Student: The target is a peptidoglycan-binding domain-containing protein from Ruminococcus.

Target sequence: MAYTEQQHQEHIFELQTYLHGLAHFYDLPAVTPDGVYGENTASAVREFQQKNSLRPTGVTNTATWNAIVQAYLADTAPPTASFSIFPDGIFAYTLGDQNSGVYLIQGLLQAIRKQFLFSLPVLTSSGTYDTATQQAVQAFQKHTGLPVTGVVNPATWNHMLAISQNTLDAQAFPQYQHFPE

Starting minibinder: SKELDKSIPRSIYSEAEILEENVKDEKLKSKIRVFMLLITYIDNNDPDEEDVEFLIKILKKILKEAQ

This is the structural model for those sequences.
């Protein structure tokens, strides 16, 4: 289908979120995710390109996009054992599953959707892996360069978790913030 | 039920934290850690009544699994 103006803005916002998260590791110029491809975004892209042996155009072509996404996921992947949702002998969540792991998948997809505004479908958090959940997983996999299966295996789960932790500034198990009495 | 008590996500987090410390199954411990991460995200983003109901549903499911 035709690329809409809203889809374009969503992709710019996603790009800026990745560049913001990569800034520490790559010494990139500061980018505020606002959905507008301006000079700050072009400068960050150009610096990333230089440091990753890409033509330093400041324009995000397909090769640059894929490199940015791969760098973001590689730098943010947590140890799987610390944050696993897979019971013994089961390595997938799929259509029809109904359990607390599905609630957690739906919750993290909603968290990711709120951060990226327009990149994932809206979910009802039912605890049942329904077709809406499957479609949201497929959208996530497509945006992150994973096989588009609609199944949450450990690789898909680790990518979901890594993106969520990076945006919360939590690099390990999060410390609960103390609230005033 | 018109006003959201802003302390409820903190209470749910505290319950999850105690449960994580007492559960011996490492896979369930890991699932509880994921839940604590989700509570933190929701608490930081102006939780509403639906968010709290969602967290309570997850807590109840995890408590049942800890048996």
């Amino acid at each position: 289908m035709a690329y809409t103006e809203q889809q374009h803005q969503e992709h710019i916002f996603e790009l800026q979120t990745y560049l913001h998260g990569l800034a520490h590791f790559y010494d990139l110029p500061a980018v505020t995710p606002d959905g507008v491809y301006g000079e700050n975004t072009a400068s960050a892209v150009r610096e990333f390109q230089q440091k990753n042996s890409l033509r330093p155009t400041g324009v995000t072509n397909t090769a640059t996009w894929n490199a940015i996404v791969q760098a973001y996921l590689a730098d943010t992947a947590p140890p799987t054992a610390s944050f696993s949702i897979f019971p013994d002998g089961i390595f997938a969540y799929t259509l029809g599953d109904q359990n607390s792991g599905v609630y957690l998948i739906q919750g993290l997809l909603q968290a990711i959707r709120k951060q990226f505004l327009f990149s994932l479908p809206v979910l009802t958090s039912s605890g049942t892996y329904d077709t809406a959940t499957q479609q949201a997983v497929q959208a996530f996999q497509k945006h992150t360069g994973l096989p588009v299966t609609g199944v949450v295996n450990p690789a898909t789960w680790n990518h979901m978790l890594a993106i969520s932790q990076n945006t919360l500034d939590a690099q390990a198990f999060p410390q609960y913030q103390h609230f005033p009495e | 039920s018109k006003e959201l008590d802003k302390s409820i996500p903190r209470s749910i987090y505290s319950e999850a934290e105690i449960l994580e410390e007492n559960v011996k199954d490492e896979k369930l411990k890991s699932k509880i850690r994921v839940f604590m991460l989700l509570i933190t995200y929701i608490d930081n983003n102006d939780p509403d009544e639906e968010d709290v109901e969602f967290l309570i549903k997850i807590l109840k499911k995890i408590l049942k699994e800890a048996q």

All structures and binding effects here are computed predictions, not measurements. What does the binder mutation F35D do?

Tutor: Predicted binding is reduced, so the starting design remains the incumbent, our best so far. F35, on binder helix 2, rests against target L104, while the aspartate design cannot be placed confidently. A charge beside that leucine probably loses water without gaining a polar partner.

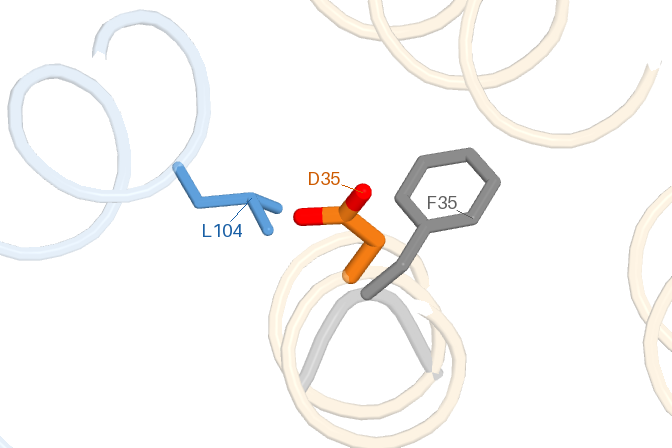
F35D laid onto the earlier design's pose, with the old side chain gray, the new one orange and target L104 blue. Here and below, any dashes link polar atoms that lie close in one sampled model; some don't hold up in repeat predictions, and the text doesn't count them.

Student: What about Y13S together with L37M?

Tutor: Predicted binding is essentially unchanged, and neither is kept. On helix 1, Y13 grazes target F173 and Q175, while serine finds no lasting partner. On helix 2, M37 retains leucine's contacts with target Q165 and L168 and adds F83, L108 and L161. Those additions bring no net gain, though the two mutations could offset each other.

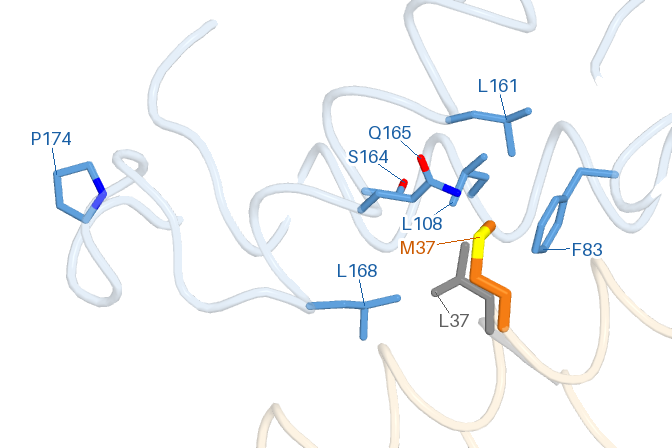
L37M with target F83, L108, L161, Q165 and L168.

Student: How does S30L fare?

Tutor: It scores below the incumbent. S30, on helix 2, hydrogen-bonds to the backbone of target A81 and nestles against F83 and S84. With leucine, the binding arrangement is uncertain. A small hydroxyl group likely suits this exposed target backbone better than a bulkier hydrocarbon.

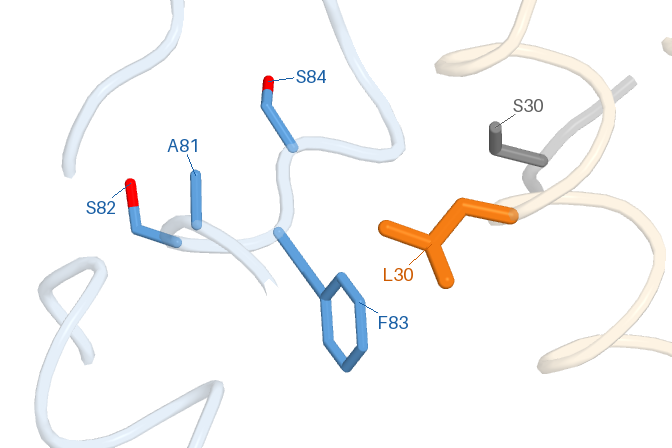
S30L beside target A81, S82, F83 and S84.

Student: And F35L?

Tutor: Predicted affinity rises, making this the incumbent. Leucine only brushes target L104, where phenylalanine makes fuller contact, and binder N45 gains a hydrogen bond to target Q115. The lighter local contact does not explain the gain. Taken with F35D, it suggests that position 35 prefers a nonpolar side chain but needs no ring.

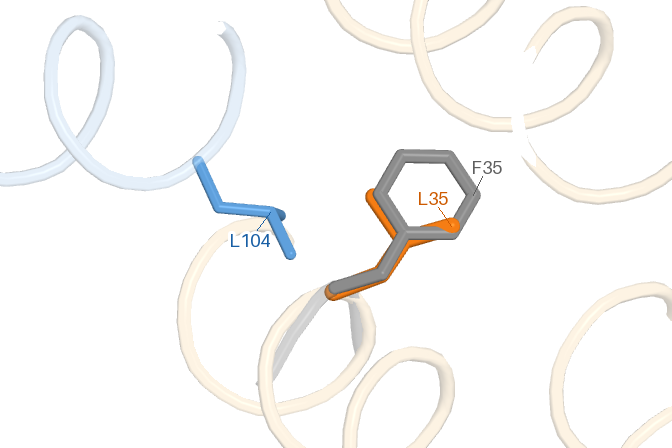
F35L next to target L104.

Student: What happens with K31W?

Tutor: That design is expected to be a weaker binder. K31, on helix 2, lies along target I85 and L104 and hydrogen-bonds to S100. Tryptophan yields no reliable model of the complex. Its rigid rings probably cannot replace a slender carbon chain with a polar tip.

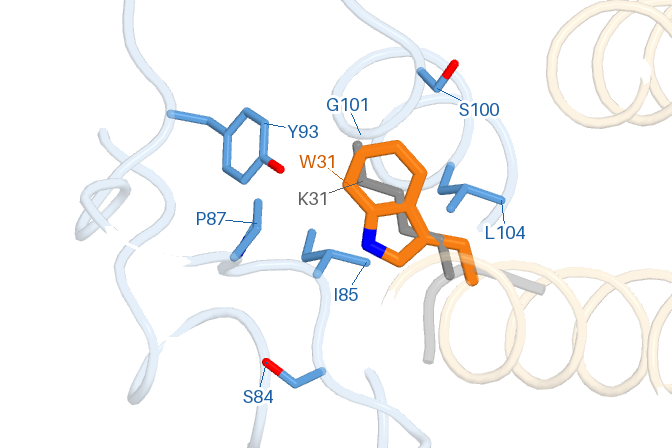
K31W among target I85, P87, Y93, S100 and L104.

Student: What does K27R do?

Tutor: It scores about level with the incumbent, so lysine stays. Both residues form a salt bridge from helix 2 to target D88. Arginine shifts the close packing from target D88 to P87, and binder L37 picks up target L168. Preserving the charge pair may be why so little changes.

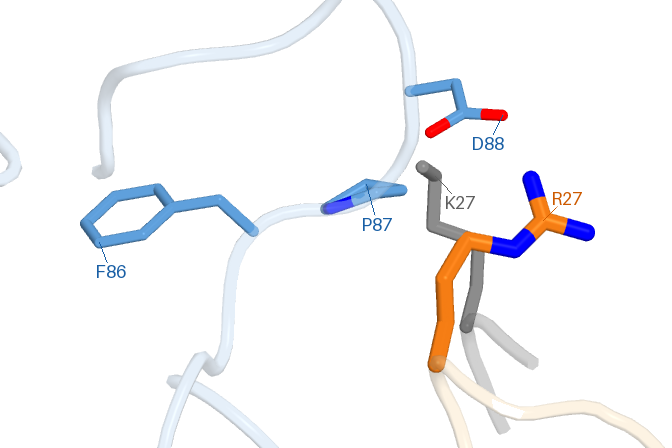
K27R near target F86, P87 and D88.

Student: And R33F?

Tutor: Predicted affinity falls sharply. R33, on helix 2, donates a hydrogen bond to the backbone of target S82 and leans on F83. The phenylalanine design has no dependable placement. Its side chain cannot donate that bond, which plausibly contributes to the loss.

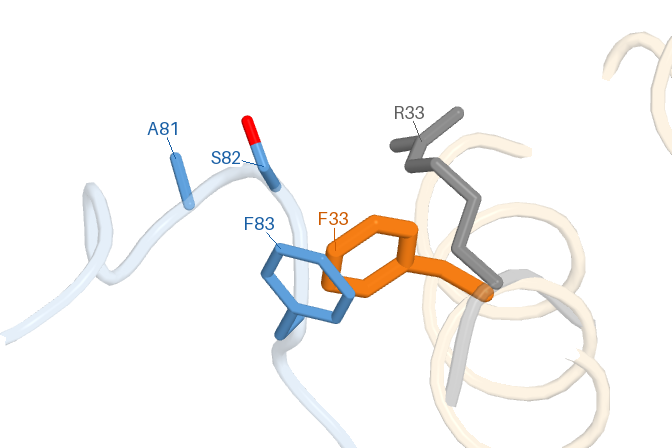
R33F laid onto the earlier design's pose, with target A81, S82 and F83.

Student: How does F54Y compare?

Tutor: It scores far below the incumbent. F54, on helix 3, sits against target Y103, G107 and S125, but with tyrosine the complex is no longer modelled confidently. Only a hydroxyl is added, so perhaps the rigid ring points it where it can neither fit nor find a partner.

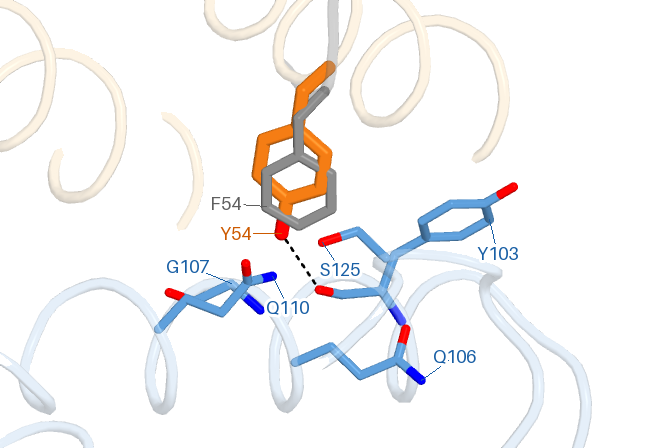
F54Y with target Y103, Q106, G107, Q110 and S125.

Student: What about Y41M?

Tutor: Predicted binding is greatly improved, and the mutation is carried forward. In the incumbent, Y41 on helix 2 touches target A111, Q115, T167 and L168. Methionine keeps A111 and L168 and trades the others for S164. Binder L35 also settles against target L104, while binder L37 loses target Q165. A flexible, nonpolar chain seems to fit between these target helices better than a broad ring.

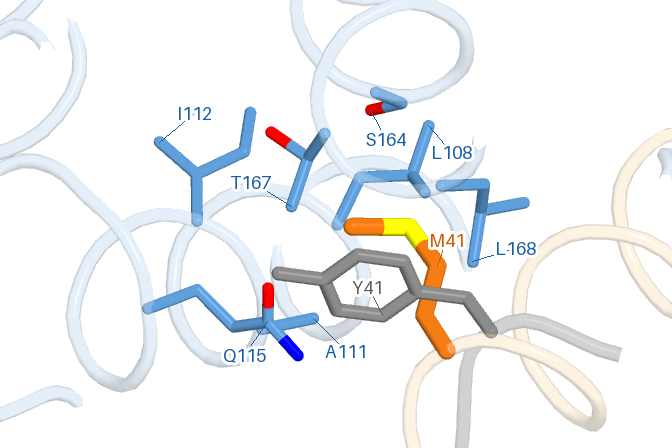
Y41M amid target A111, Q115, S164, T167 and L168.

Student: What is the effect of V34M?

Tutor: It is computed to be strongly unfavorable. V34, on helix 2, meets a hydrophobic cluster of target F83, L104 and W157, and methionine leaves the binder without a trustworthy position. Both residues are nonpolar, so shape is the likely problem: compact valine may already fill the space.

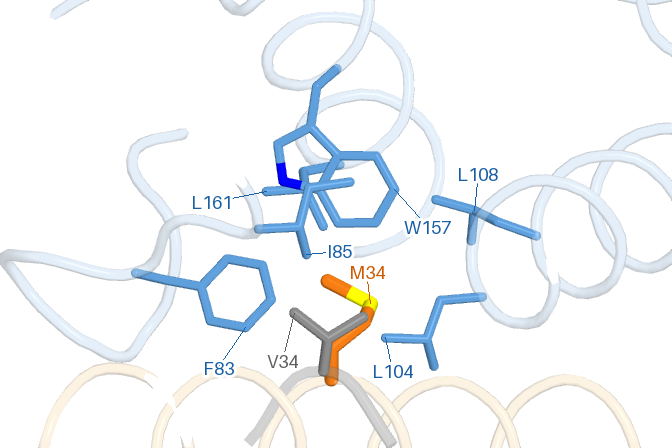
V34M facing target F83, I85, L104, L108, W157 and L161.

Student: And R33I combined with I39W?

Tutor: Predicted binding is reduced. I33 still touches target F83 but lacks arginine's bond to the S82 backbone, and binder V34 loses its own contact with F83. Position 39, also on helix 2, has no consistent target partner as either residue. The missing bond is a reasonable suspect, as with R33F, but this pair does not isolate it.

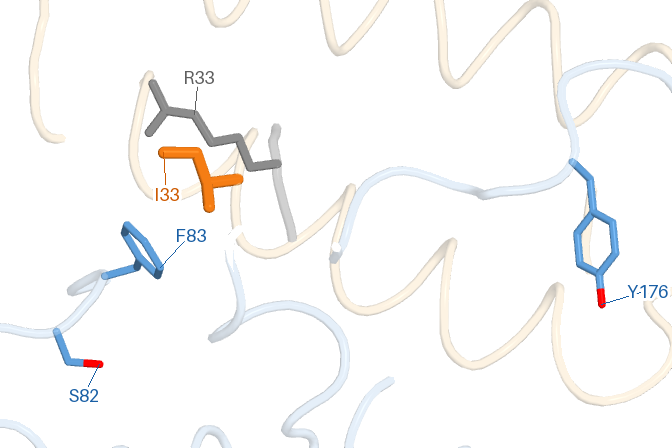
R33I with target S82, F83 and Y176.

Student: How about I39L with F54W?

Tutor: This is expected to be a much weaker binder. No convincing complex emerges to show what replaces the contacts of F54 with target Y103, G107 and S125. Since I39 makes no regular contact, crowding by tryptophan is the likelier cause, consistent with F54Y, although I39L cannot be cleared.

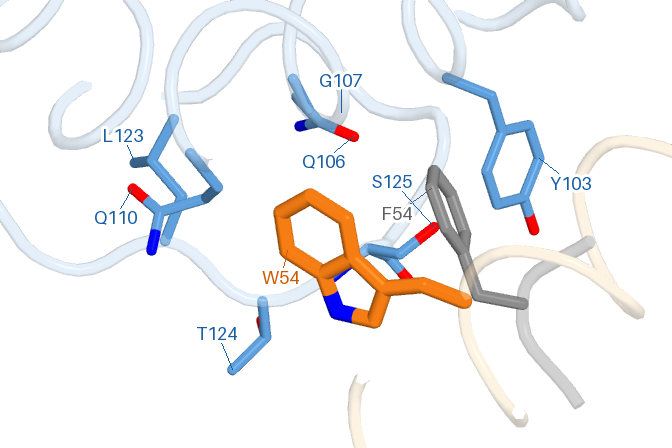
F54W near target Y103, G107, Q110, T124 and S125.

Student: What do F54M and K61A do together?

Tutor: The design scores above the incumbent and replaces it. M54 keeps target G107 and S125 but lets go of Y103. Further along helix 3, A61 touches target S100 and Y103, where lysine touches N99 and S100. Binder R33 and L37 gain contacts with target S82 and Q165 respectively, while binder L35 loses target L104. Less bulk may help helix 3 settle, but neither mutation can take sole credit.

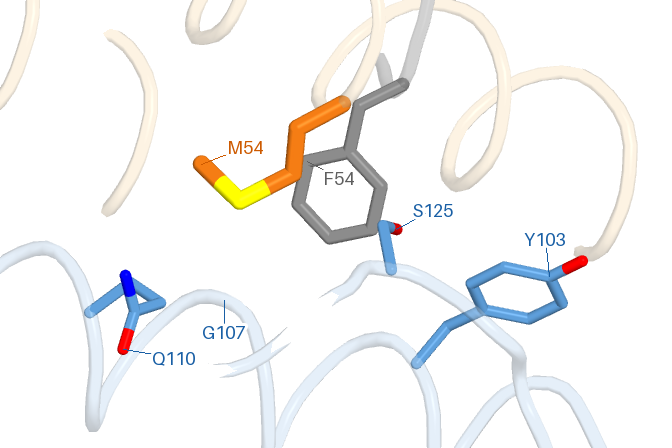
F54M beside target Y103, G107, Q110 and S125.

Student: And M54E?

Tutor: Predicted binding is about unchanged, so methionine stays. Glutamate gives up target G107, lies against T124 and S125, and hydrogen-bonds to both the backbone and side chain of S125. These polar interactions may compensate for the lost nonpolar contact.

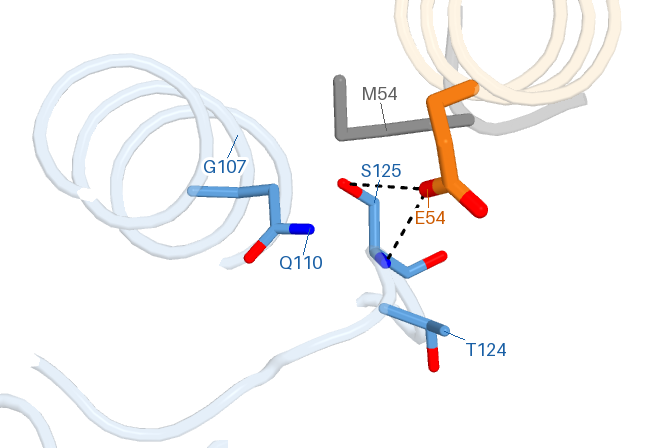
M54E with target G107, Q110, T124 and S125.

Student: What about L38I plus E65D?

Tutor: The pair is computed to be favorable, and both are kept. On helix 2, I38 adds target L104 to leucine's contacts with G107 and L108. On helix 3, D65 retains a hydrogen bond to target S100 but loses glutamate's backbone bond and packing there. Binder M41 and I42 gain target I112 and A111 respectively, and binder N45 gains a backbone hydrogen bond with target K114. Helix 2 may sit more snugly, though the separate contributions are unknown.

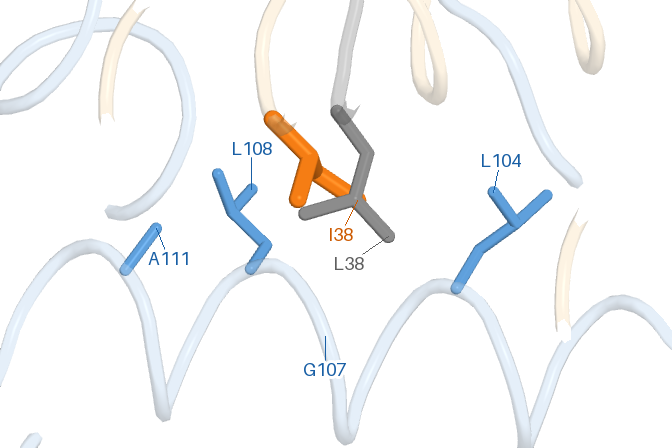
L38I against target L104, G107, L108 and A111.

Student: How do I39K and D46S fare?

Tutor: Predicted affinity falls, and the incumbent stands. Neither isoleucine nor lysine at 39 engages the target consistently, and binder loop residue 46 keeps its backbone hydrogen bond with target K114. The contacts do not explain this loss.

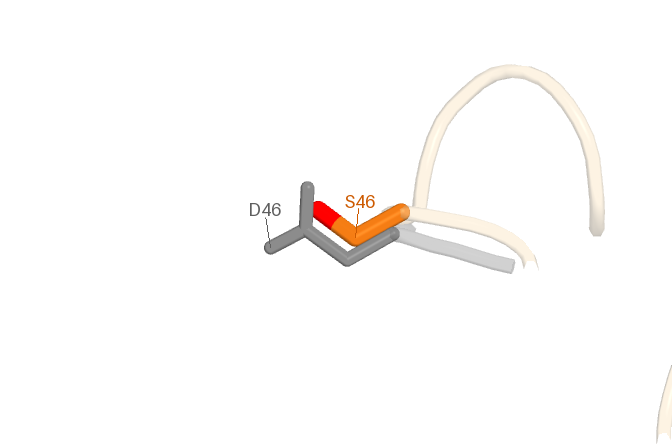
D46S, with no target residue close enough to be drawn.

Student: Which design is best overall?

Tutor: The one carrying F35L, L38I, Y41M, F54M, K61A and E65D. It scores far above the start, and its interface is predicted confidently.

Final sequence: SKELDKSIPRSIYSEAEILEENVKDEKLKSKIRVLMLIITMIDNNDPDEEDVEMLIKILKAILKDAQ

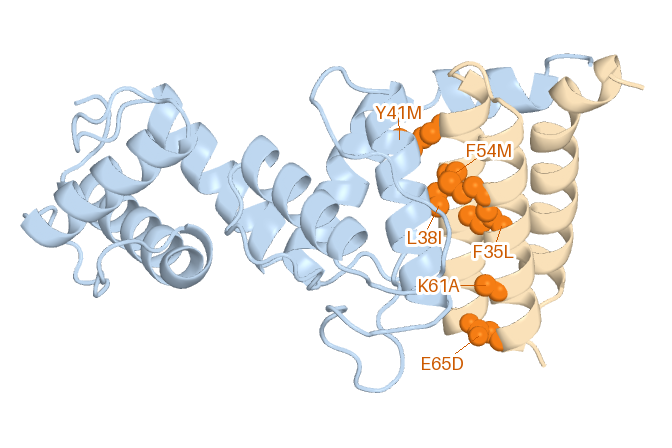
The final complex, with the target pale blue, the binder pale orange and side chains that differ from the start as orange spheres.

Student: What does this target want from a binder?

Tutor: The predictions favor moderately sized nonpolar side chains along binder helix 2: valine at 34 against target F83, L104 and W157, isoleucine at 38 over G107 and L108, and especially methionine at 41 between A111, I112 and S164. Leucine is preferred at binder position 35 and serves at 37.

They also favor polar anchors around that core. Binder S30 and R33 bond to the backbone of the target loop spanning A81 to S84, while binder K31 and D65 reach target S100. At the other end, binder N45, D46 and D51 engage target K114, with D51 forming a salt bridge.

On helix 3, binder I58 covers target Y103 and L104, and the predictions favor flexible methionine or glutamate at 54 alongside alanine at 61. They argue against rings larger than phenylalanine at 54, added bulk at 30, 31 or 34, aspartate at 35, and nonpolar replacements for R33.